Side-chain swaps in a minibinder against a YhcH/YjgK/YiaL family protein

A tryptophan, the bulkiest residue of the site, sits on one of the strands that form the surface targeted here, in a YhcH/YjgK/YiaL family protein from the Bacteroidota/Chlorobiota group. All structures and outcomes are computed, each effect coming from a comparison of modelled interfaces and none from measurement.

Target sequence: MTFLGGHDLTTLEAGRHDIDGDRLYAIVADDSARDDVNPLEAHRAYIDVQLAVTGSFPVLWRPLETCTMLRADYAADSDIILYDDMPSSLILLEPGTALVLHPNDAHAPQPPDVAVRKIVFKVSVKL

Starting binder: VNSNSSISRLENGEVIIDVDELLKPERKALEKALREFDKESPGLSEEERERIKKEILREAVRAMFKVLKKAIFEAIEERKRQ

Here is the predicted structure of the unmutated complex.
């Protein structure tokens, strides 16, 4: 049981934080309830580790090898490819939990029901 | 070789990290540092107290990121075992 419940990480400013040069950085973001539905995305250069700091948010998931409905082809400057495929499962990411998403994990974090703080760690696949 | 007890696997092979469990020691250290600072001399202005508390928090978060970094790389390796 944590006595501060993640209050320490809520003190970070939103935006990018470098942890280990280009090998590992974090994006701190505050997200709120919206009507949007995010499509599945995948990355090639980085592994995502998504952490819910406060609140919960759903992450839709599908093995990339099964994705066939290309929405936007890979753009190297953003490291993103998008798909319109239906997800095969949903993971509700609870506060204090982080989910590891490799390049072969097509995923779609969805807007939360209640405002959340999240952190996305980016880990370079090189070396 | 040894697995981190904060790292586990879901049915589809996804790997999760229990960050609250992982960071318990660092959070306890932060709580202690803040409690000890609150006992400090009353000669500090409210502005100076807040500045120092922010510095204590910044240092604690840096320590937490070091622990998180190790766990993140271990979790990535856990996924590769399958």
């Amino acid at each position: 049981m944590t006595f501060l419940g993640g209050h320490d990480l809520t003190t970070l400013e939103a935006g990018r934080h470098d942890i280990d040069g280009d090998r590992l950085y974090a994006i701190v973001a505050d997200d709120s309830a919206r009507d949007d539905v995010n499509p599945l995305e995948a990355h090639r250069a980085y592994i995502d580790v998504q952490l819910a700091v406060t609140g919960s948010f759903p992450v839709l998931w599908r093995p990339l090898e099964t994705c066939t409905m290309l929405r936007a082809d890979y753009a190297a400057d953003s490291d993103i490819i998008l798909y319109d495929d239906m997800p095969s499962s949903l993971i509700l990411l609870e506060p204090g939990t982080a989910l590891v998403l490799h390049p072969n994990d097509a995923h779609a974090p969805q807007p939360p029901d209640v405002a959340v703080r999240k952190i996305v760690f980016k880990v370079s696949v090189k070396l | 070789v040894n697995s981190n007890s904060s790292i586990s696997r879901l049915e589809n092979g996804e790997v999760i990290i229990d960050v609250d469990e992982l960071l318990k020691p660092e959070r306890k250290a932060l709580e202690k540092a803040l409690r000890e600072f609150d006992k400090e001399s009353p000669g500090l202005s409210e502005e100076e107290r807040e500045r120092i508390k922010k510095e204590i928090l910044r240092e604690a978060v840096r320590a937490m990121f070091k622990v998180l970094k190790k766990a993140i790389f271990e979790a990535i390796e856990e996924r590769k075992r399958q």

The 82-residue binder pairs its second strand with the target's backbone at Ala98 and Val100, and rests two helices against the neighbouring surface. Each trial makes swaps in the binder and is compared with the parent sequence, the best design so far.

Trial 1 combines I16S and K69S, and is predicted to weaken binding sharply. In the parent sequence, strand residue Ile16 lies against target Thr97 and Leu99, while Lys69, on the second helix, touches target Leu24 and forms a salt bridge with target Asp20. Serine probably lacks the reach for either role, but the variant cannot be placed reliably.

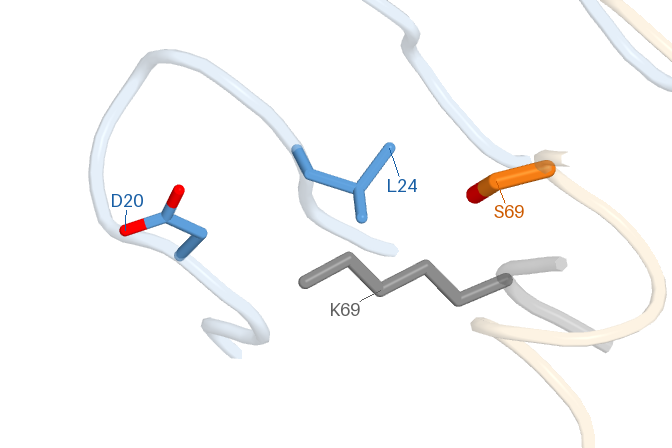
K69S beside target Asp20 and Leu24, with the old side chain gray, the new one orange and target residues blue. The close-ups each come from a single predicted structure, whose polar contacts are dashed; the text counts only contacts that most of the models share.

With D18I and L68F, trial 2 is much less likely to bind, by the model. Asp18 on the strand only grazes target Gly96, as Leu68 on the second helix does target Phe121. A ring at 68 might crowd the interface, though no dependable pose shows this.

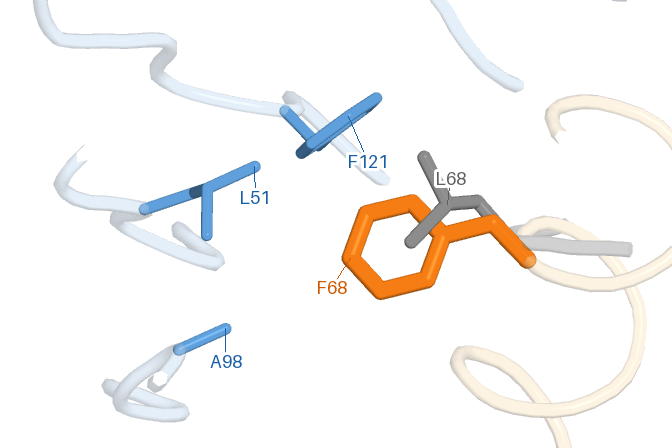
L68F near target Leu51, Ala98 and Phe121.

Trial 3, D20K with R79K, is predicted to weaken binding. Binder Asp20, on the first helix, makes a backbone hydrogen bond with target Gly96, and Arg79, late in the second, pairs with target Asp105. Lysine keeps arginine's charge but offers fewer hydrogen bonds. The variant's position is uncertain, leaving the cause open.

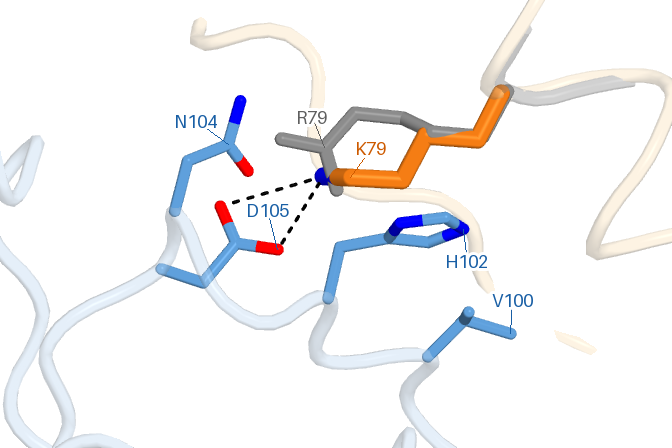
R79K near target His102 and Asp105.

V61L and I72M in trial 4 weaken predicted binding greatly. On the second helix, binder Val61 meets target Leu12, and Ile72 meets target Val49 and Phe121. Both swaps stay hydrophobic, so shape may matter, although the model finds no convincing arrangement.

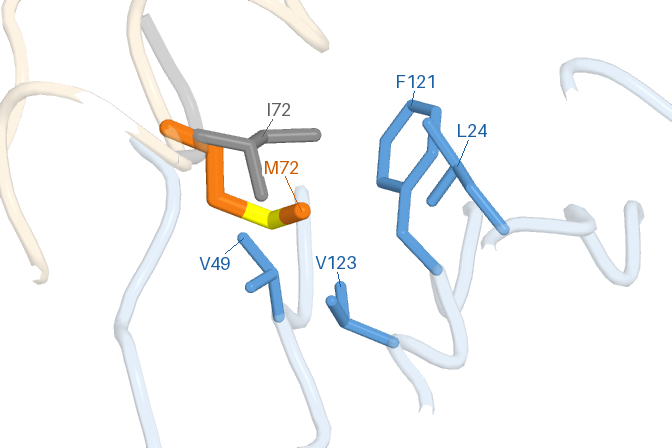
I72M, laid onto the parent sequence's pose, near target Val49 and Phe121.

Trial 5 introduces I72Y and R79Y, making the design far less likely to bind, by the model. One tyrosine brings a bulky, polar-tipped ring to a hydrophobic patch, and the other removes the charge facing target Asp105. Either could be responsible, as the pose is unresolved.

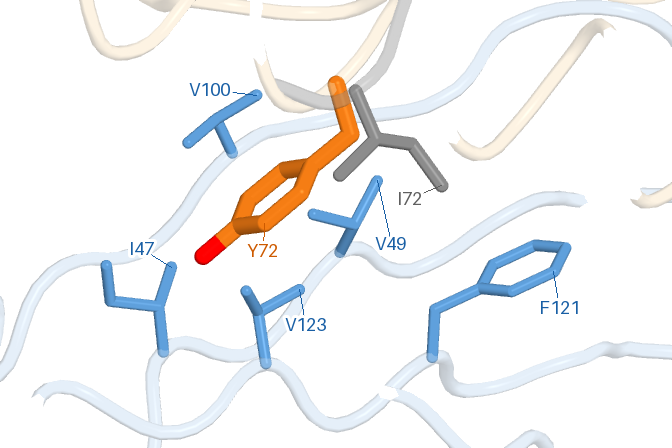
I72Y, laid onto the parent sequence's pose, among target Ile47, Val49, Phe121 and Val123.

In trial 6, V61M with K69R is predicted to weaken binding severely. Both side chains grow, one facing target Leu12 and the other target Asp20. Preserving the charge at 69 does not preserve the result, and no trustworthy pose reveals why.

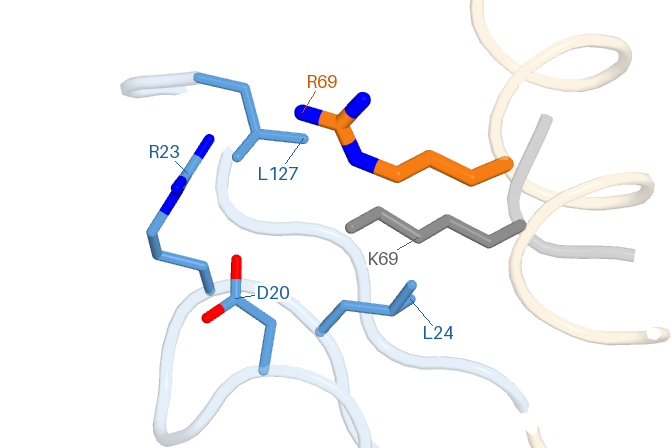
K69R near target Asp20, Arg23 and Leu24.

Trial 7 pairs E14L with K80L and is predicted to strengthen binding greatly. Glu14 on the strand lies against target Ile91 and Leu99; leucine keeps both and adds Trp61, plausibly suiting this hydrophobic patch better than a charge does. At the end of the second helix, Leu80 meets target His102, where lysine has no lasting contact. Binder Asn12 also gains a hydrogen bond to target Ser89. The credit cannot be divided, and both swaps enter the parent sequence.

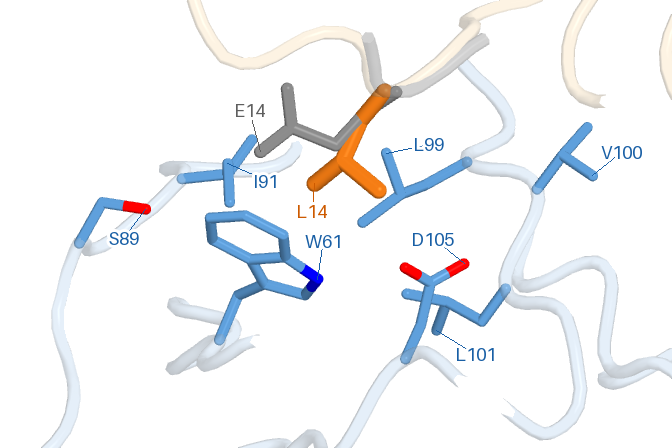
E14L beside target Trp61, Ile91 and Leu99.

L10S and A75G leave trial 8 less likely to bind, by the model. Serine on the first strand loses leucine's contact with target Ile91. Position 75 still only brushes target Val100, but glycine may loosen the second helix.

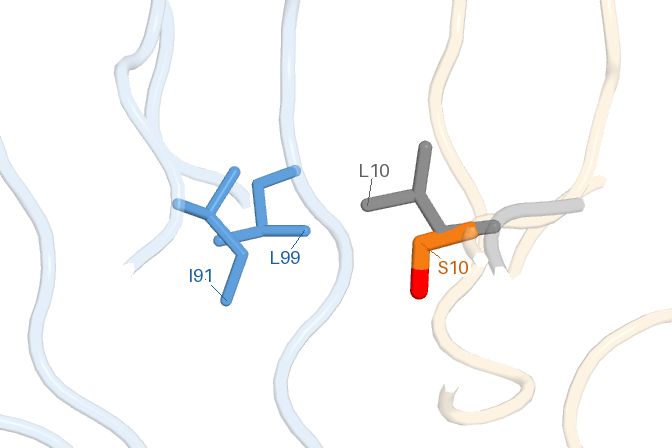
L10S near target Ile91 and Leu99.

Trial 9, L30I with I76V, leaves predicted binding about the same. Position 30 on the first helix still meets target Phe3, while the shorter Val76 on the second keeps target Ile47 and loses Val123. These modest changes appear tolerated but are not retained.

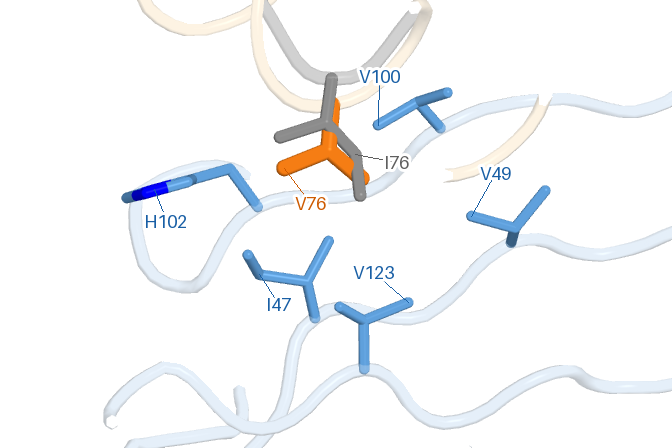
I76V near target Ile47 and Val123.

I16T and E31D, in trial 10, are predicted to strengthen binding. Threonine keeps isoleucine's strand-friendly branching and its contact with target Thr97, but gives up Leu99. Asp31 on the first helix only skims target Phe3, and binder Leu57 gains target Asp8. These contacts do not clearly explain the gain. Both swaps join the parent sequence.

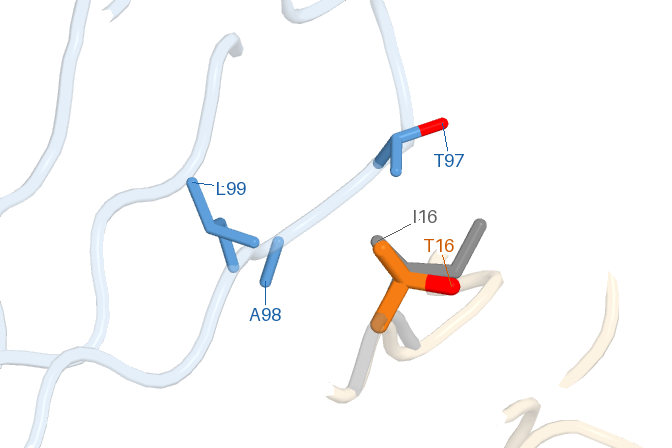
I16T beside target Thr97, Ala98 and Leu99.

Trial 11 makes V15Y and F37H, with little change in predicted binding. Tyr15 loses valine's packing against target Val100 but keeps the backbone hydrogen bond, which may be what matters more. Position 37 on the first helix has no consistent contact either way. Neither swap is kept.

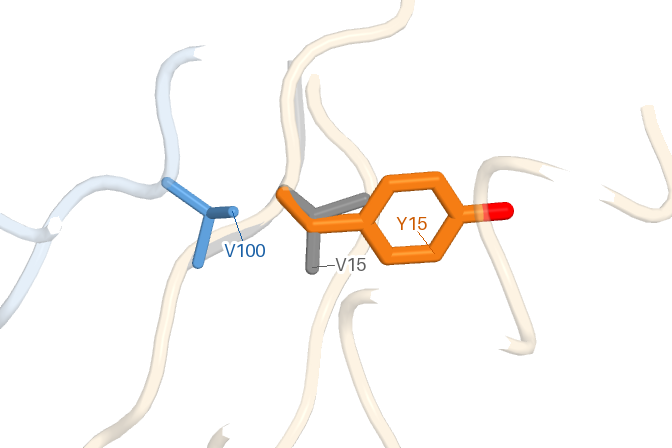
V15Y next to target Val100.

With V1N and D38E, trial 12 is about as likely to bind as the parent sequence, by the model. Neither the amino terminus nor position 38 on the first helix engages the target steadily, before or after. The parent sequence stands.

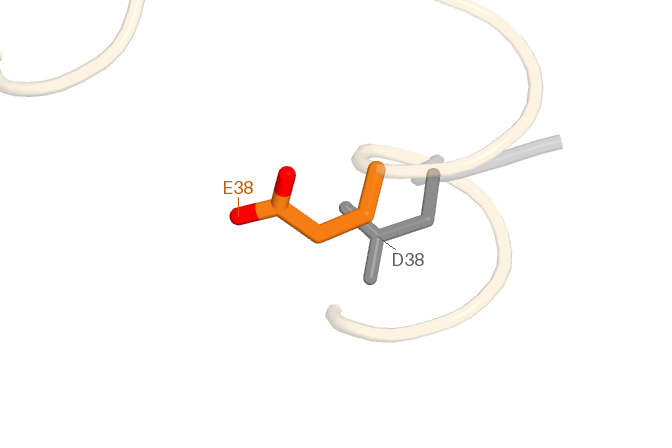
D38E, with no target residue close enough to draw.

Trial 13 combines L14H and T16I and is predicted to weaken binding. His14 still reaches target Trp61, Ile91 and Leu99, but its polar ring may suit them less well. Ile16 trades target Thr97 for Leu99, undoing an earlier swap, so either change could contribute.

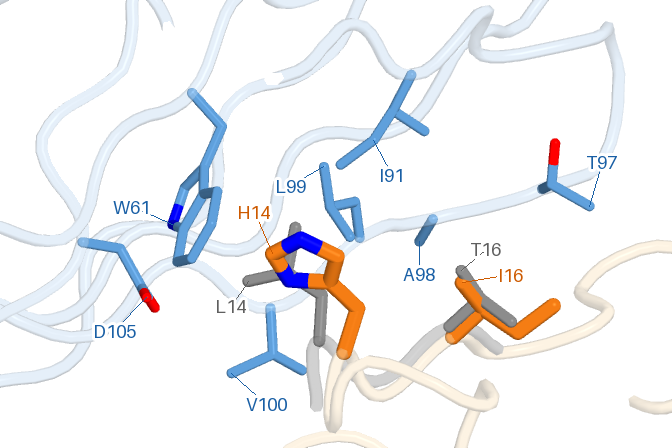
L14H and T16I near target Trp61, Ile91, Thr97 and Leu99.

E50K with F65Y makes trial 14 less likely to bind, by the model. Position 50 on the second helix stays clear of the target. Further along, Phe65 nestles among target Leu12, Ile19 and Phe121; tyrosine retains only Ile19, hydrogen bonding to its backbone. The salt bridge from binder Arg27 to target Asp8 also disappears, suggesting that the hydroxyl shifts the fit.

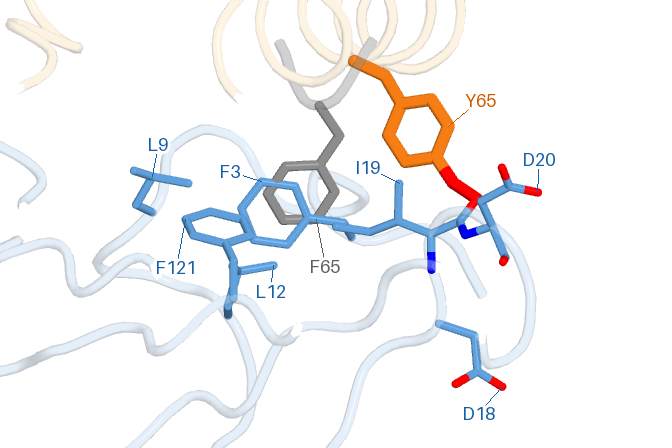
F65Y among target Leu12, Ile19 and Phe121.

In trial 15, L14F and L80T are predicted to weaken binding substantially. Phe14 keeps leucine's target partners and Thr80 still meets target His102, although binder Asn12 leaves target Trp61 and binder Leu57 leaves target Asp8. The contacts hardly account for so large a loss.

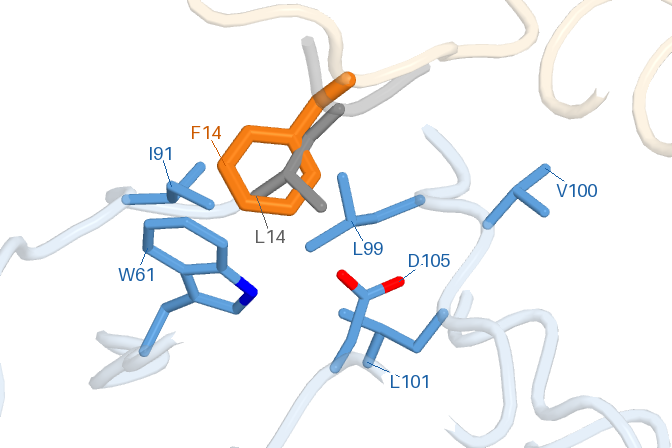
L14F beside target Trp61, Ile91 and Leu99.

Trial 16, N12Y with R79E, is far less likely to bind, by the model. In the binder's loop, Tyr12 lies against target Trp61, Ser89 and Ile91 but forfeits the hydrogen bond to Ser89. Glu79 hydrogen bonds to target His102, yet replaces the salt bridge to Asp105 with a like charge, a probable source of repulsion.

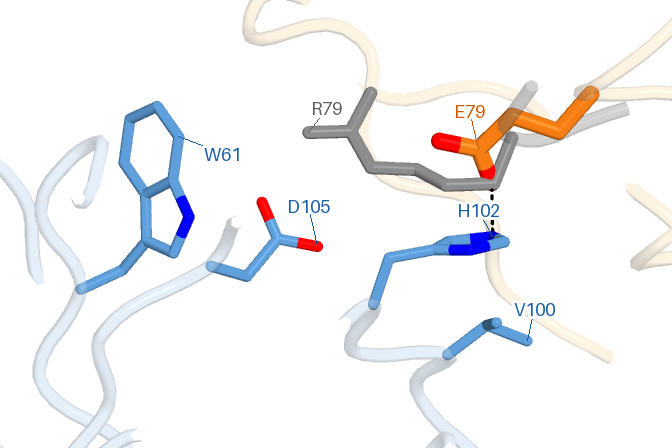
R79E near target His102 and Asp105.

F65R and L68M in trial 17 are predicted to weaken binding greatly. Arg65 abandons phenylalanine's hydrophobic contacts, presumably because its charge is unsuited to them. Met68 gains target Phe121, but binder Arg27 loses its salt bridge and binder Asp20 its backbone bond to target Gly96.

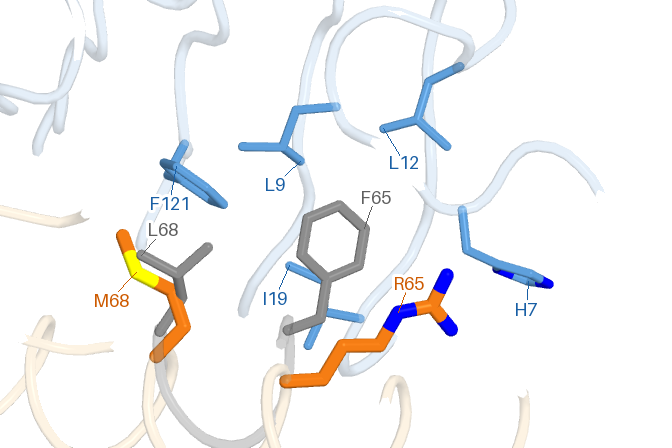
F65R and L68M near target Leu12, Ile19 and Phe121.

Trial 18 brings N12D and I72L, and predicted binding weakens. Asp12 keeps target Trp61 and Ser89, and Leu72 keeps target Val49 and Phe121. With the partners unchanged, the added charge or altered branching is only a possible explanation.

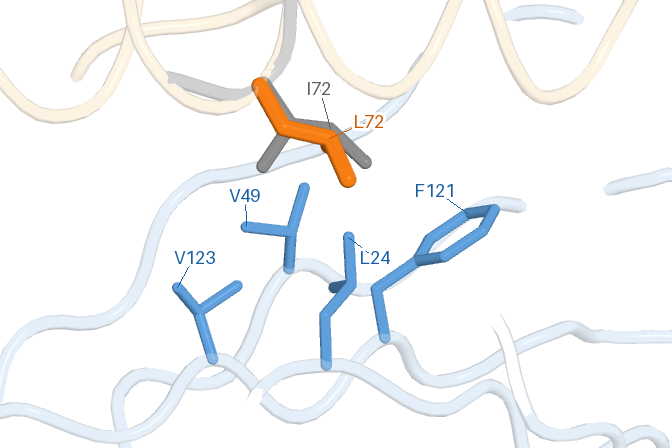
I72L near target Val49 and Phe121.

The best design is that of trial 10, carrying E14L, I16T, E31D and K80L. It has a confidently modelled interface and is far more likely to bind than the start, by the model.

Best design: VNSNSSISRLENGLVTIDVDELLKPERKALDKALREFDKESPGLSEEERERIKKEILREAVRAMFKVLKKAIFEAIEERLRQ

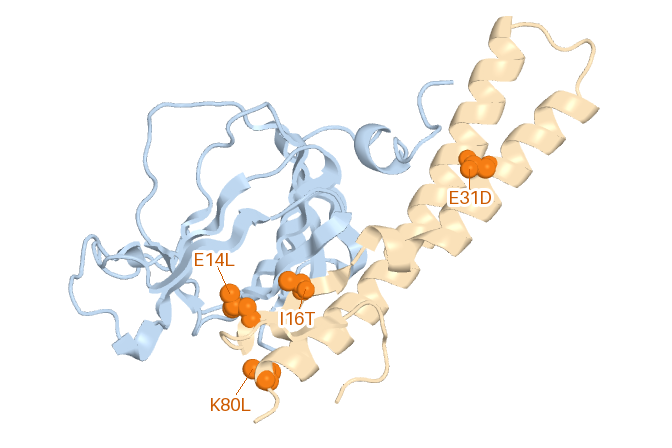
The whole complex, target pale blue and binder pale orange, with side chains that differ from the start as orange spheres.

Since every trial changes two positions, individual preferences remain inferences. The predictions favor a binder strand whose backbone pairs with target Ala98 and Val100, with leucine at 14 against target Trp61, Ile91 and Leu99, threonine at 16 beside target Thr97, and a nearby Asn12 bonded to target Ser89. On the second helix they favor hydrophobic side chains of particular shapes: Val61 at target Leu12, Phe65 and Ile72 around target Phe121, and Leu80 at target His102. Positive residues answer the target's aspartates, with binder Arg27 at Asp8, Lys69 at Asp20 and Arg79 at Asp105. The predictions argue against charges or rings at 14, polar groups at 65, reshaping 61 or 72, and replacing Lys69 or Arg79, above all with an acid facing target Asp105.